Q: The target is a YtxH domain-containing protein from an Anaerolineae bacterium, possibly just one domain: MATQRHMEPAKVRAMGEAFQAAAGVLKIVSGVLEVQMQILRTTAFIGLVGGLAVERYLGMIKPEIDRLAKVAEELSQDAILSANDWDKAQGEG

The starting design is a 67-residue minibinder: DDFIDILKKIVDILEIVAPELKEALKKLPPDSEEAKKLRKAENELEEAVDILERIVEEAEAVEKDDS

Predicted complex (target, then binder):
Amino acid sequence: MATQRHMEPAKVRAMGEAFQAAAGVLKIVSGVLEVQMQILRTTAFIGLVGGLAVERYLGMIKPEIDRLAKVAEELSQDAILSANDWDKAQGEG
Amino acid sequence: DDFIDILKKIVDILEIVAPELKEALKKLPPDSEEAKKLRKAENELEEAVDILERIVEEAEAVEKDDS
Repeated sequence: MATQRHMEPAKVRAMGEAFQAAAGVLKIVSGVLEVQMQILRTTAFIGLVGGLAVERYLGMIKPEIDRLAKVAEELSQDAILSANDWDKAQGEG
Repeated sequence: DDFIDILKKIVDILEIVAPELKEALKKLPPDSEEAKKLRKAENELEEAVDILERIVEEAEAVEKDDS
């Protein structure tokens, strides 16, 4: 199996850290959207807020944000593990 | 690659949705519990979008510098 030996471990680790930060922020966004959707549903049900288009848009993008957060978390873990494997393979000397 | 492209699209969508959230906020009583929670969520979303944009810039810089 081919390895990604042409990438520096420090660069791979930096990408992993960026993915980890993105995953954390995306999880926060997902929670925020859930709160917003619940509020909009409640207020729309009692007629306080016109137009359910915003609630519908949030419902369309929240699953994509959840999926992207999981992808970011997986990419972060893969990048960090790959950087550690590179250090181990090179650092045996 | 795919991650950064998808992340950019998510940021773009969030920026389109933000004005709609502000319109919804204006229709709620400003001192209601719902308005307070929605305003807090809006602030957190704006901060999150800011951070995501910085992460995209950092990831793109790493990709350009991988030669």

What is the site like?

A: It is largely helical and hydrophobic, running from target K11, M15 and F19 past Q36 to a loop around L48, then back along I61, I65 and L68. The starting binder cannot be placed on it confidently. All structures and outcomes here are computed, not measured.

Q: Trial 1 makes V62L, D65A and S67Q at the binder's C-terminal end. What happens?

A: Computed binding stays level, so the start remains the incumbent, the best design so far. Neither version has a reliable pose from which to read contacts.

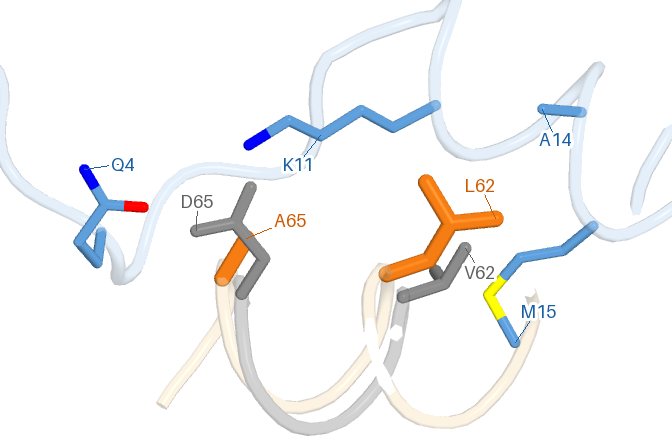
V62L and D65A near target Q4, K11, A14 and M15, with old side chains gray, new ones orange and target residues blue. In every panel, a dashed line is a polar contact in that particular model; the description keeps to bonds found in a majority of the models.

Q: What about A41W, in the binder's second helix, in trial 2?

A: Computed binding goes down. Tryptophan adds considerable bulk, but with the pose still uncertain, no contact explains the loss.

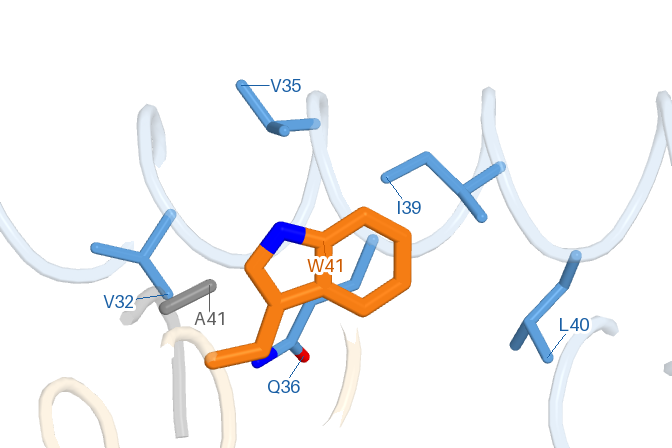
A41W beside target V32, V35, Q36, I39 and L40.

Q: Trial 3 combines F3V and I10V in the first helix with E34R in the second. How does it fare?

A: Computed binding drops, and the pose remains unsettled. Two hydrophobic side chains shrink and a charge reverses, but their effects cannot be separated.

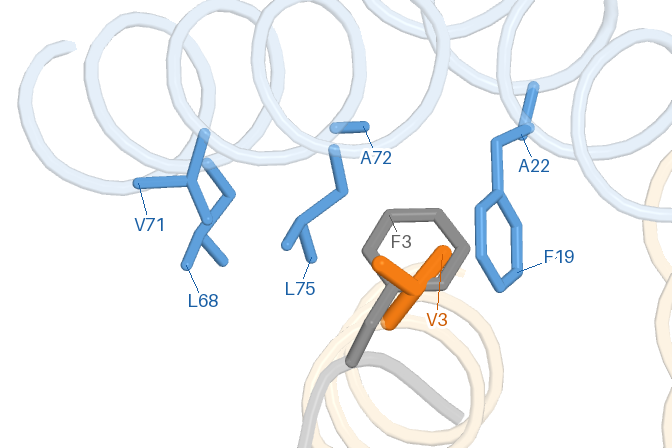
F3V among target F19, L68, A72 and L75.

Q: And V62Q alone, in trial 4?

A: Swapping valine for polar glutamine sends computed binding down, again with no dependable pose to show why.

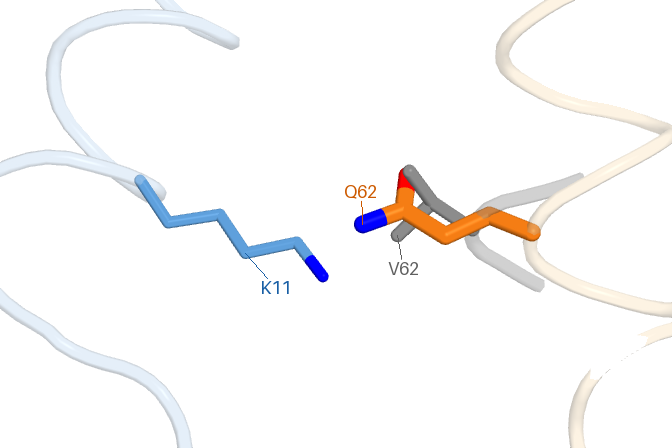
V62Q near target K11, with the old binder laid onto the new pose.

Q: Trial 5 puts V17D in the first helix. What follows?

A: Computed binding goes up, making this the incumbent. The binder can now be placed, yet its D17 makes no steady target contact. A charge here might discourage competing arrangements, though the contacts do not explain the gain.

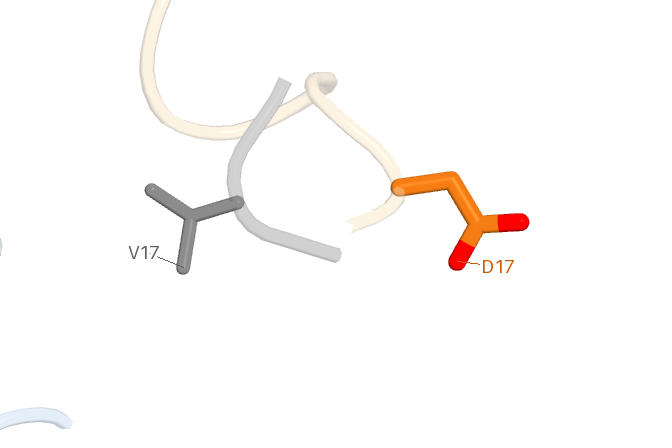
V17D, with the old binder laid onto the new pose.

Q: Trial 6 pairs F3L with A24L. What do those first-helix positions do?

A: Binder F3 rests against target F19, L68, V71, A72 and L75, while A24 grazes target L40 and L48. With the mutations, computed binding is about the same, and the incumbent stays. L3 keeps only target F19, A72 and L75, and L24 reaches target G50, G51 and V54, so a loss and a gain may cancel.

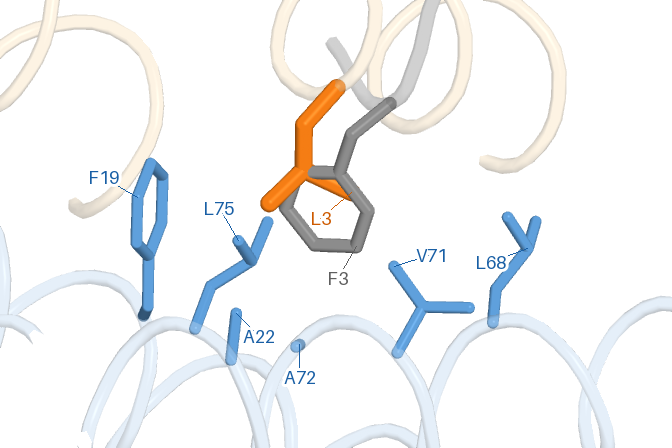
F3L among target F19, L68, V71, A72 and L75.

Q: What if F3L comes with E34I, as in trial 7?

A: Binder F3 starts in that same cluster, and E34 lies against target I39. Computed binding falls, and the pose becomes uncertain. E34I may be harmful, or F3L may have a cost that A24L offsets.

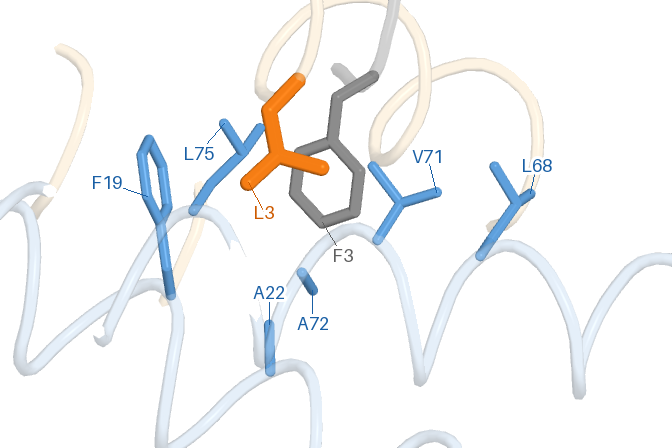
F3L with target F19, A22, L68 and L75.

Q: How about L21K and E34M in trial 8?

A: Binder L21, in the first helix, contacts target L40 and V54, and E34 meets target I39. Computed binding holds steady, so neither mutation is kept. K21 retains target L40, M34 moves to target T42, and binder E44 gains target V32. Lysine's long hydrocarbon stem may partly stand in for leucine.

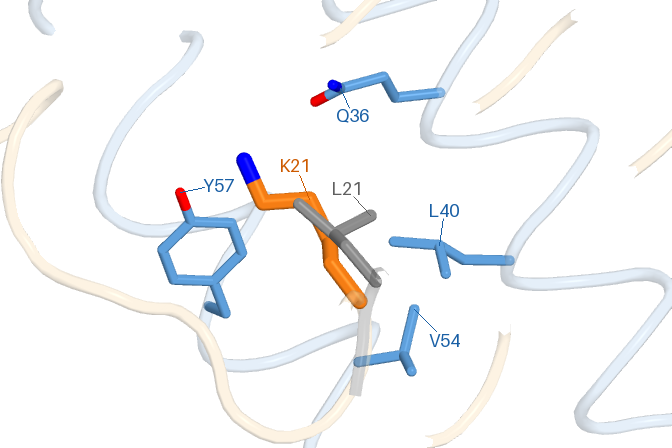
L21K near target Q36, L40, V54 and Y57.

Q: Trial 9 brings K27I, E42D and A48S. What changes?

A: Binder K27 leans on target L48. In the second helix, E42 brushes target Q36, and A48 brushes target V25 and V29. Computed binding is essentially unchanged, and the incumbent stands. Binder I27 and A24 now meet target F45, while D42 and S48 make only glancing contact, which suggests little net gain in packing.

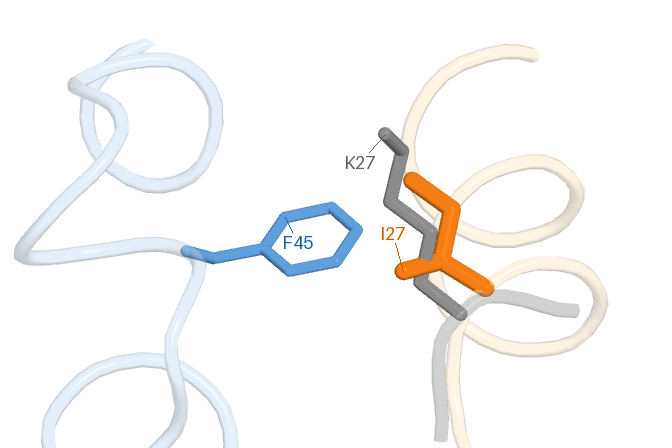
K27I near target F45, with the old binder laid onto the new pose.

Q: Trial 10 is A59L, in the second helix. What does the alanine touch?

A: It only just reaches target M15. With leucine, computed binding goes up, and the mutation is carried forward. L59 packs against target M15, A18 and F19, and binder D66 picks up target M7. The longer side chain probably covers hydrophobic surface that alanine leaves open.

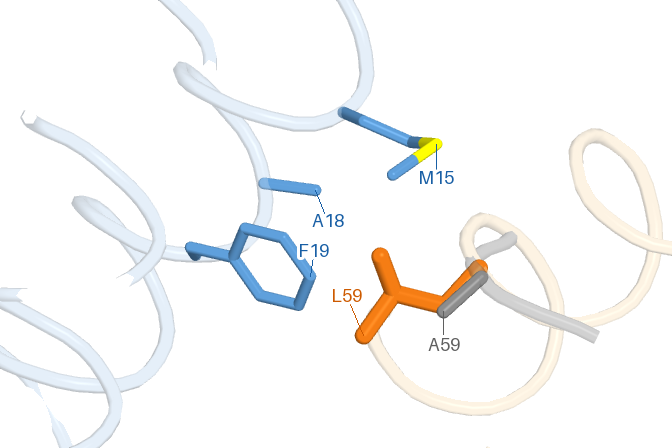
A59L beside target M15, A18 and F19.

Q: What do L14I, E34W and I51M do in trial 11?

A: Beforehand, binder L14 contacts target V29, E34 contacts target I39 and T43, and I51 contacts target V25. Computed binding goes down sharply. The pose shifts: I14 merely skims target V29 and I65, W34 lies on target T43 and I46, and M51 keeps target V25. Farther away, binder L59 and D66 lose target M15 and M7, respectively. The altered shapes may unseat the helices, but no single mutation can be blamed.

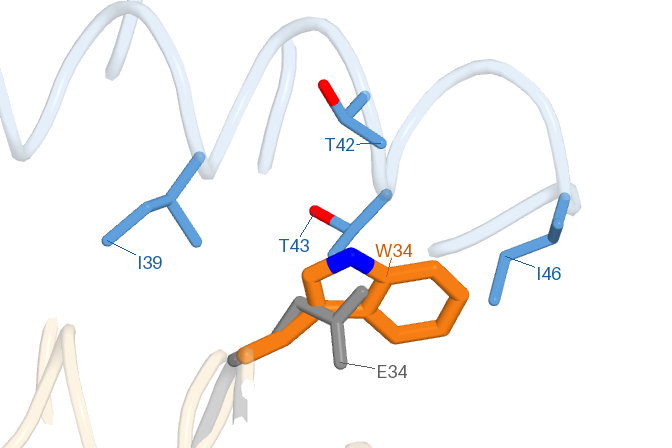
E34W near target I39, T42, T43 and I46.

Q: And V56I, in the second helix, in trial 12?

A: Binder V56 has no lasting target contact. Computed binding stays where it is, as does the incumbent. I56 finds no steady partner either. Binder L59 loses target M15, which suggests that particular contact is dispensable.

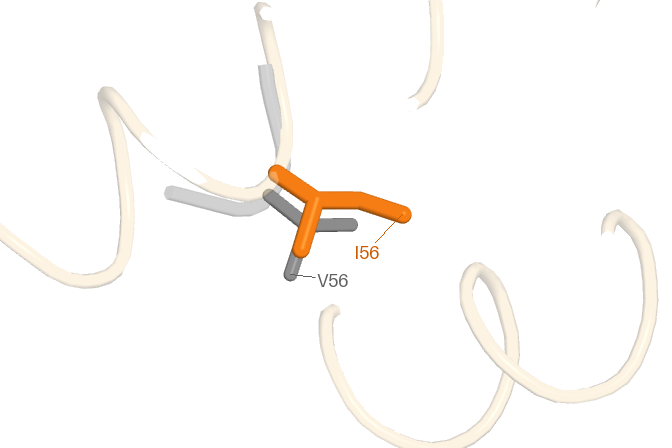
V56I, with no target residue near enough to draw.

Q: Trial 13 makes A48N and D66M in the same helix. What is the result?

A: Binder A48 lightly touches target V25 and V29, and D66 sits against target M7. Computed binding rises, and both mutations join the incumbent. N48 packs against target V25 and I28, and M66 against target M15, which binder L59 gives up. Binder L14 trades target V29 for L33. Greater reach at 48 or a hydrophobic partner for target M15 could account for the gain.

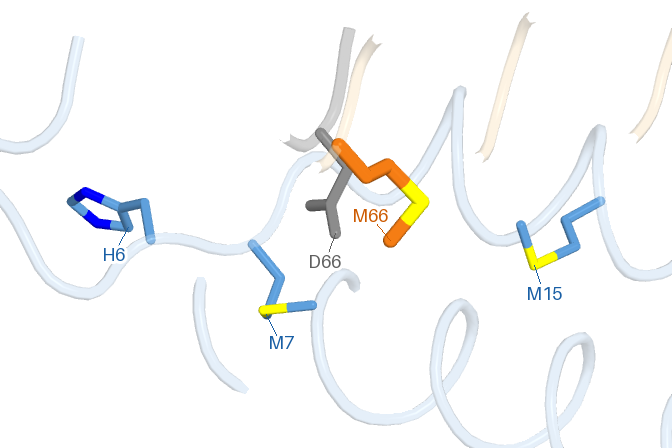
D66M near target H6, M7 and M15.

Q: How do I4V and A24I fare in trial 14?

A: Binder I4 has no regular target partner, and A24 scarcely reaches target L48. The pair takes computed binding up and is kept. V4 still lacks a partner, but I24 settles against target L40, G50 and G51, and binder E34 gains target I39. Extra packing by the target loop is the likelier cause, although A24I is not isolated and A24L brings no net gain alongside F3L.

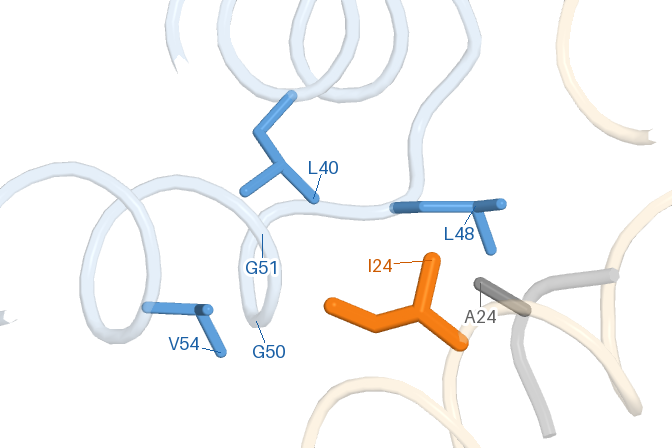
A24I among target L40, L48, G50, G51 and V54.

Q: Trial 15 has D1S, K36R and E42N. Where do these sit?

A: Binder D1, at the N-terminus, and K36, in the second helix, lack steady target contacts, while E42 grazes target Q36. Computed binding goes up, giving a new incumbent. N42 hydrogen-bonds to target Q36, which binder L21 now also contacts, while I24 loses target G51. S1 and R36 stay off the interface. An amide may suit the glutamine because it can both donate and accept hydrogen bonds, unlike the carboxylate in trial 9, but the other mutations also alter charge and may contribute.

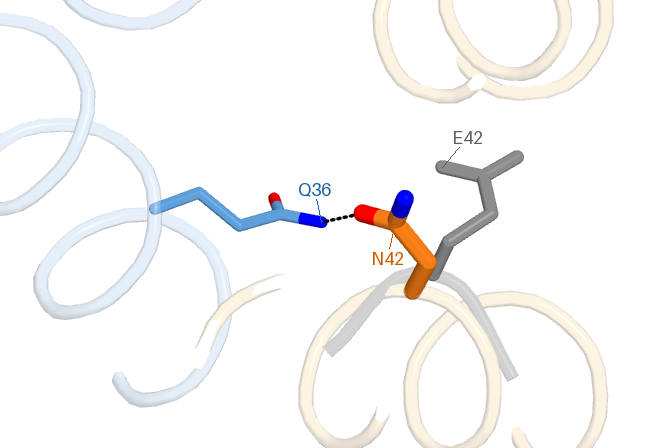
E42N beside target Q36.

Q: What comes of L38K and M66Q in trial 16?

A: Binder L38, in the second helix, rests on target Q36 and I39, and M66 on target M15. There is a large drop in computed binding. K38 keeps only target I39, and Q66 just skims target M7, K11, V12 and M15. Binder I24 loses target L40, and binder K27 and L28 lose target L48. Making two hydrophobic contact residues polar probably loosens both ends of the interface, with each one's share unknown.

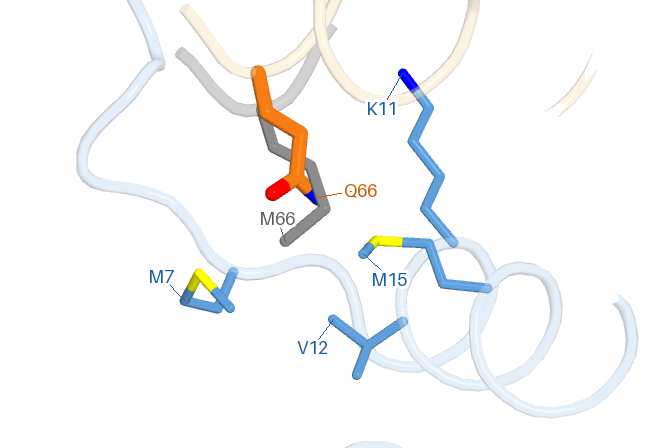
M66Q near target M7, K11, V12 and M15.

Q: Trial 17 takes D65A on its own. What happens?

A: Binder D65 packs against target K11 and forms a salt bridge with it. Computed binding shows no real change, so the incumbent remains. A65 still touches the lysine, suggesting that the charge pair adds little, perhaps because water competes for it.

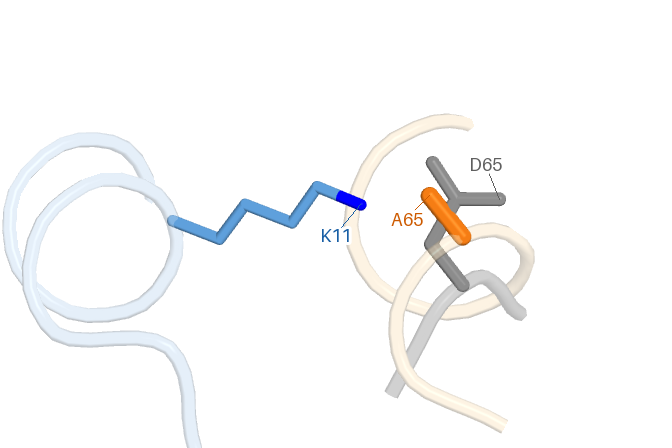
D65A beside target K11.

Q: And I6E with I24V, in the first helix, in trial 18?

A: Binder I6 lies on target L68, and I24 on target L40 and L48. Computed binding comes out about even, and neither mutation is adopted. E6 keeps target L68 and forms a salt bridge with target R67, but sits near the like charge of target E64, so attraction and repulsion may balance. V24 holds only target L40, and binder I10 replaces L7 against target L68.

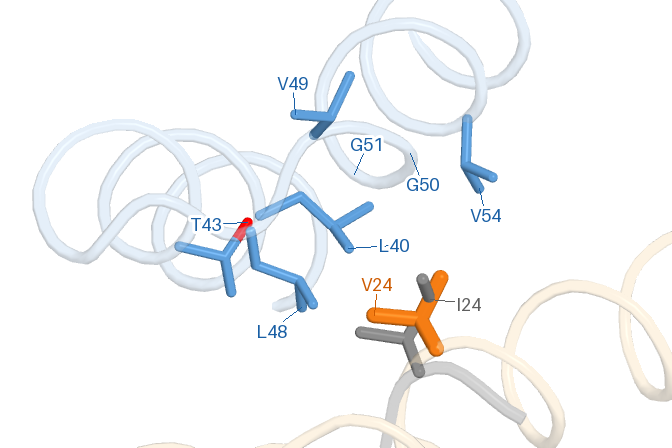
I24V among target L40, T43, L48 and V54.

Q: Which design is best overall?

A: The one from trial 15, carrying D1S, I4V, V17D, A24I, K36R, E42N, A48N, A59L and D66M. Its computed binding is far above the start's, and its predicted interface is confident.

Its sequence is: SDFVDILKKIVDILEIDAPELKEILKKLPPDSEEARKLRKANNELEENVDILERIVEELEAVEKDMS

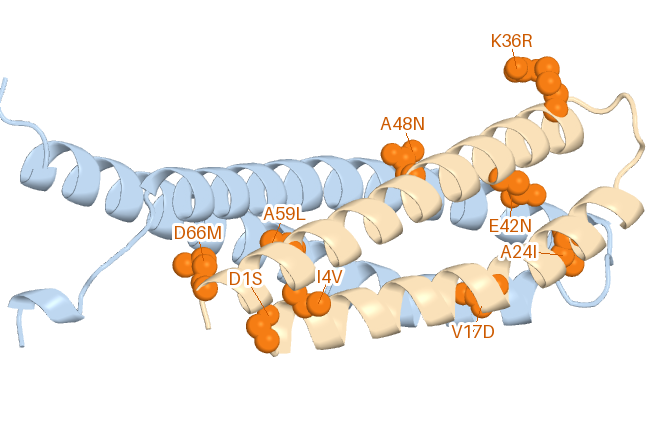
The final complex, with the target pale blue, the binder pale orange and side chains that differ from the start as orange spheres.

Q: What does this target want from a binder?

A: The predictions favor two helices presenting a long hydrophobic face. On the first, binder F3 covers target F19, L68, A72 and L75, while I6, L7, I10, I13 and L14 follow target I61, I65 and L68. Binder I24 and L28 meet the loop at target L48. On the second, L38, L45, L52, I55, L59, V62 and M66 track the target from I39 back to M15. Leucine at 59 has the clearest individual support, along with aspartate at the noncontacting position 17.

Amides appear to suit binder 42, opposite target Q36, and 48, opposite target V25 and I28, though both arrive with other mutations. The salt bridge at binder 65 looks optional.

The predictions disfavor making 38 and 66 polar together, combining L14I, E34W and I51M, or pairing F3L with E34I. In the uncertain starting design, they also disfavor A41W, V62Q, and F3V with I10V and E34R. Broadly, they favor extending small side chains that fall just short of the target while preserving the packing at both ends.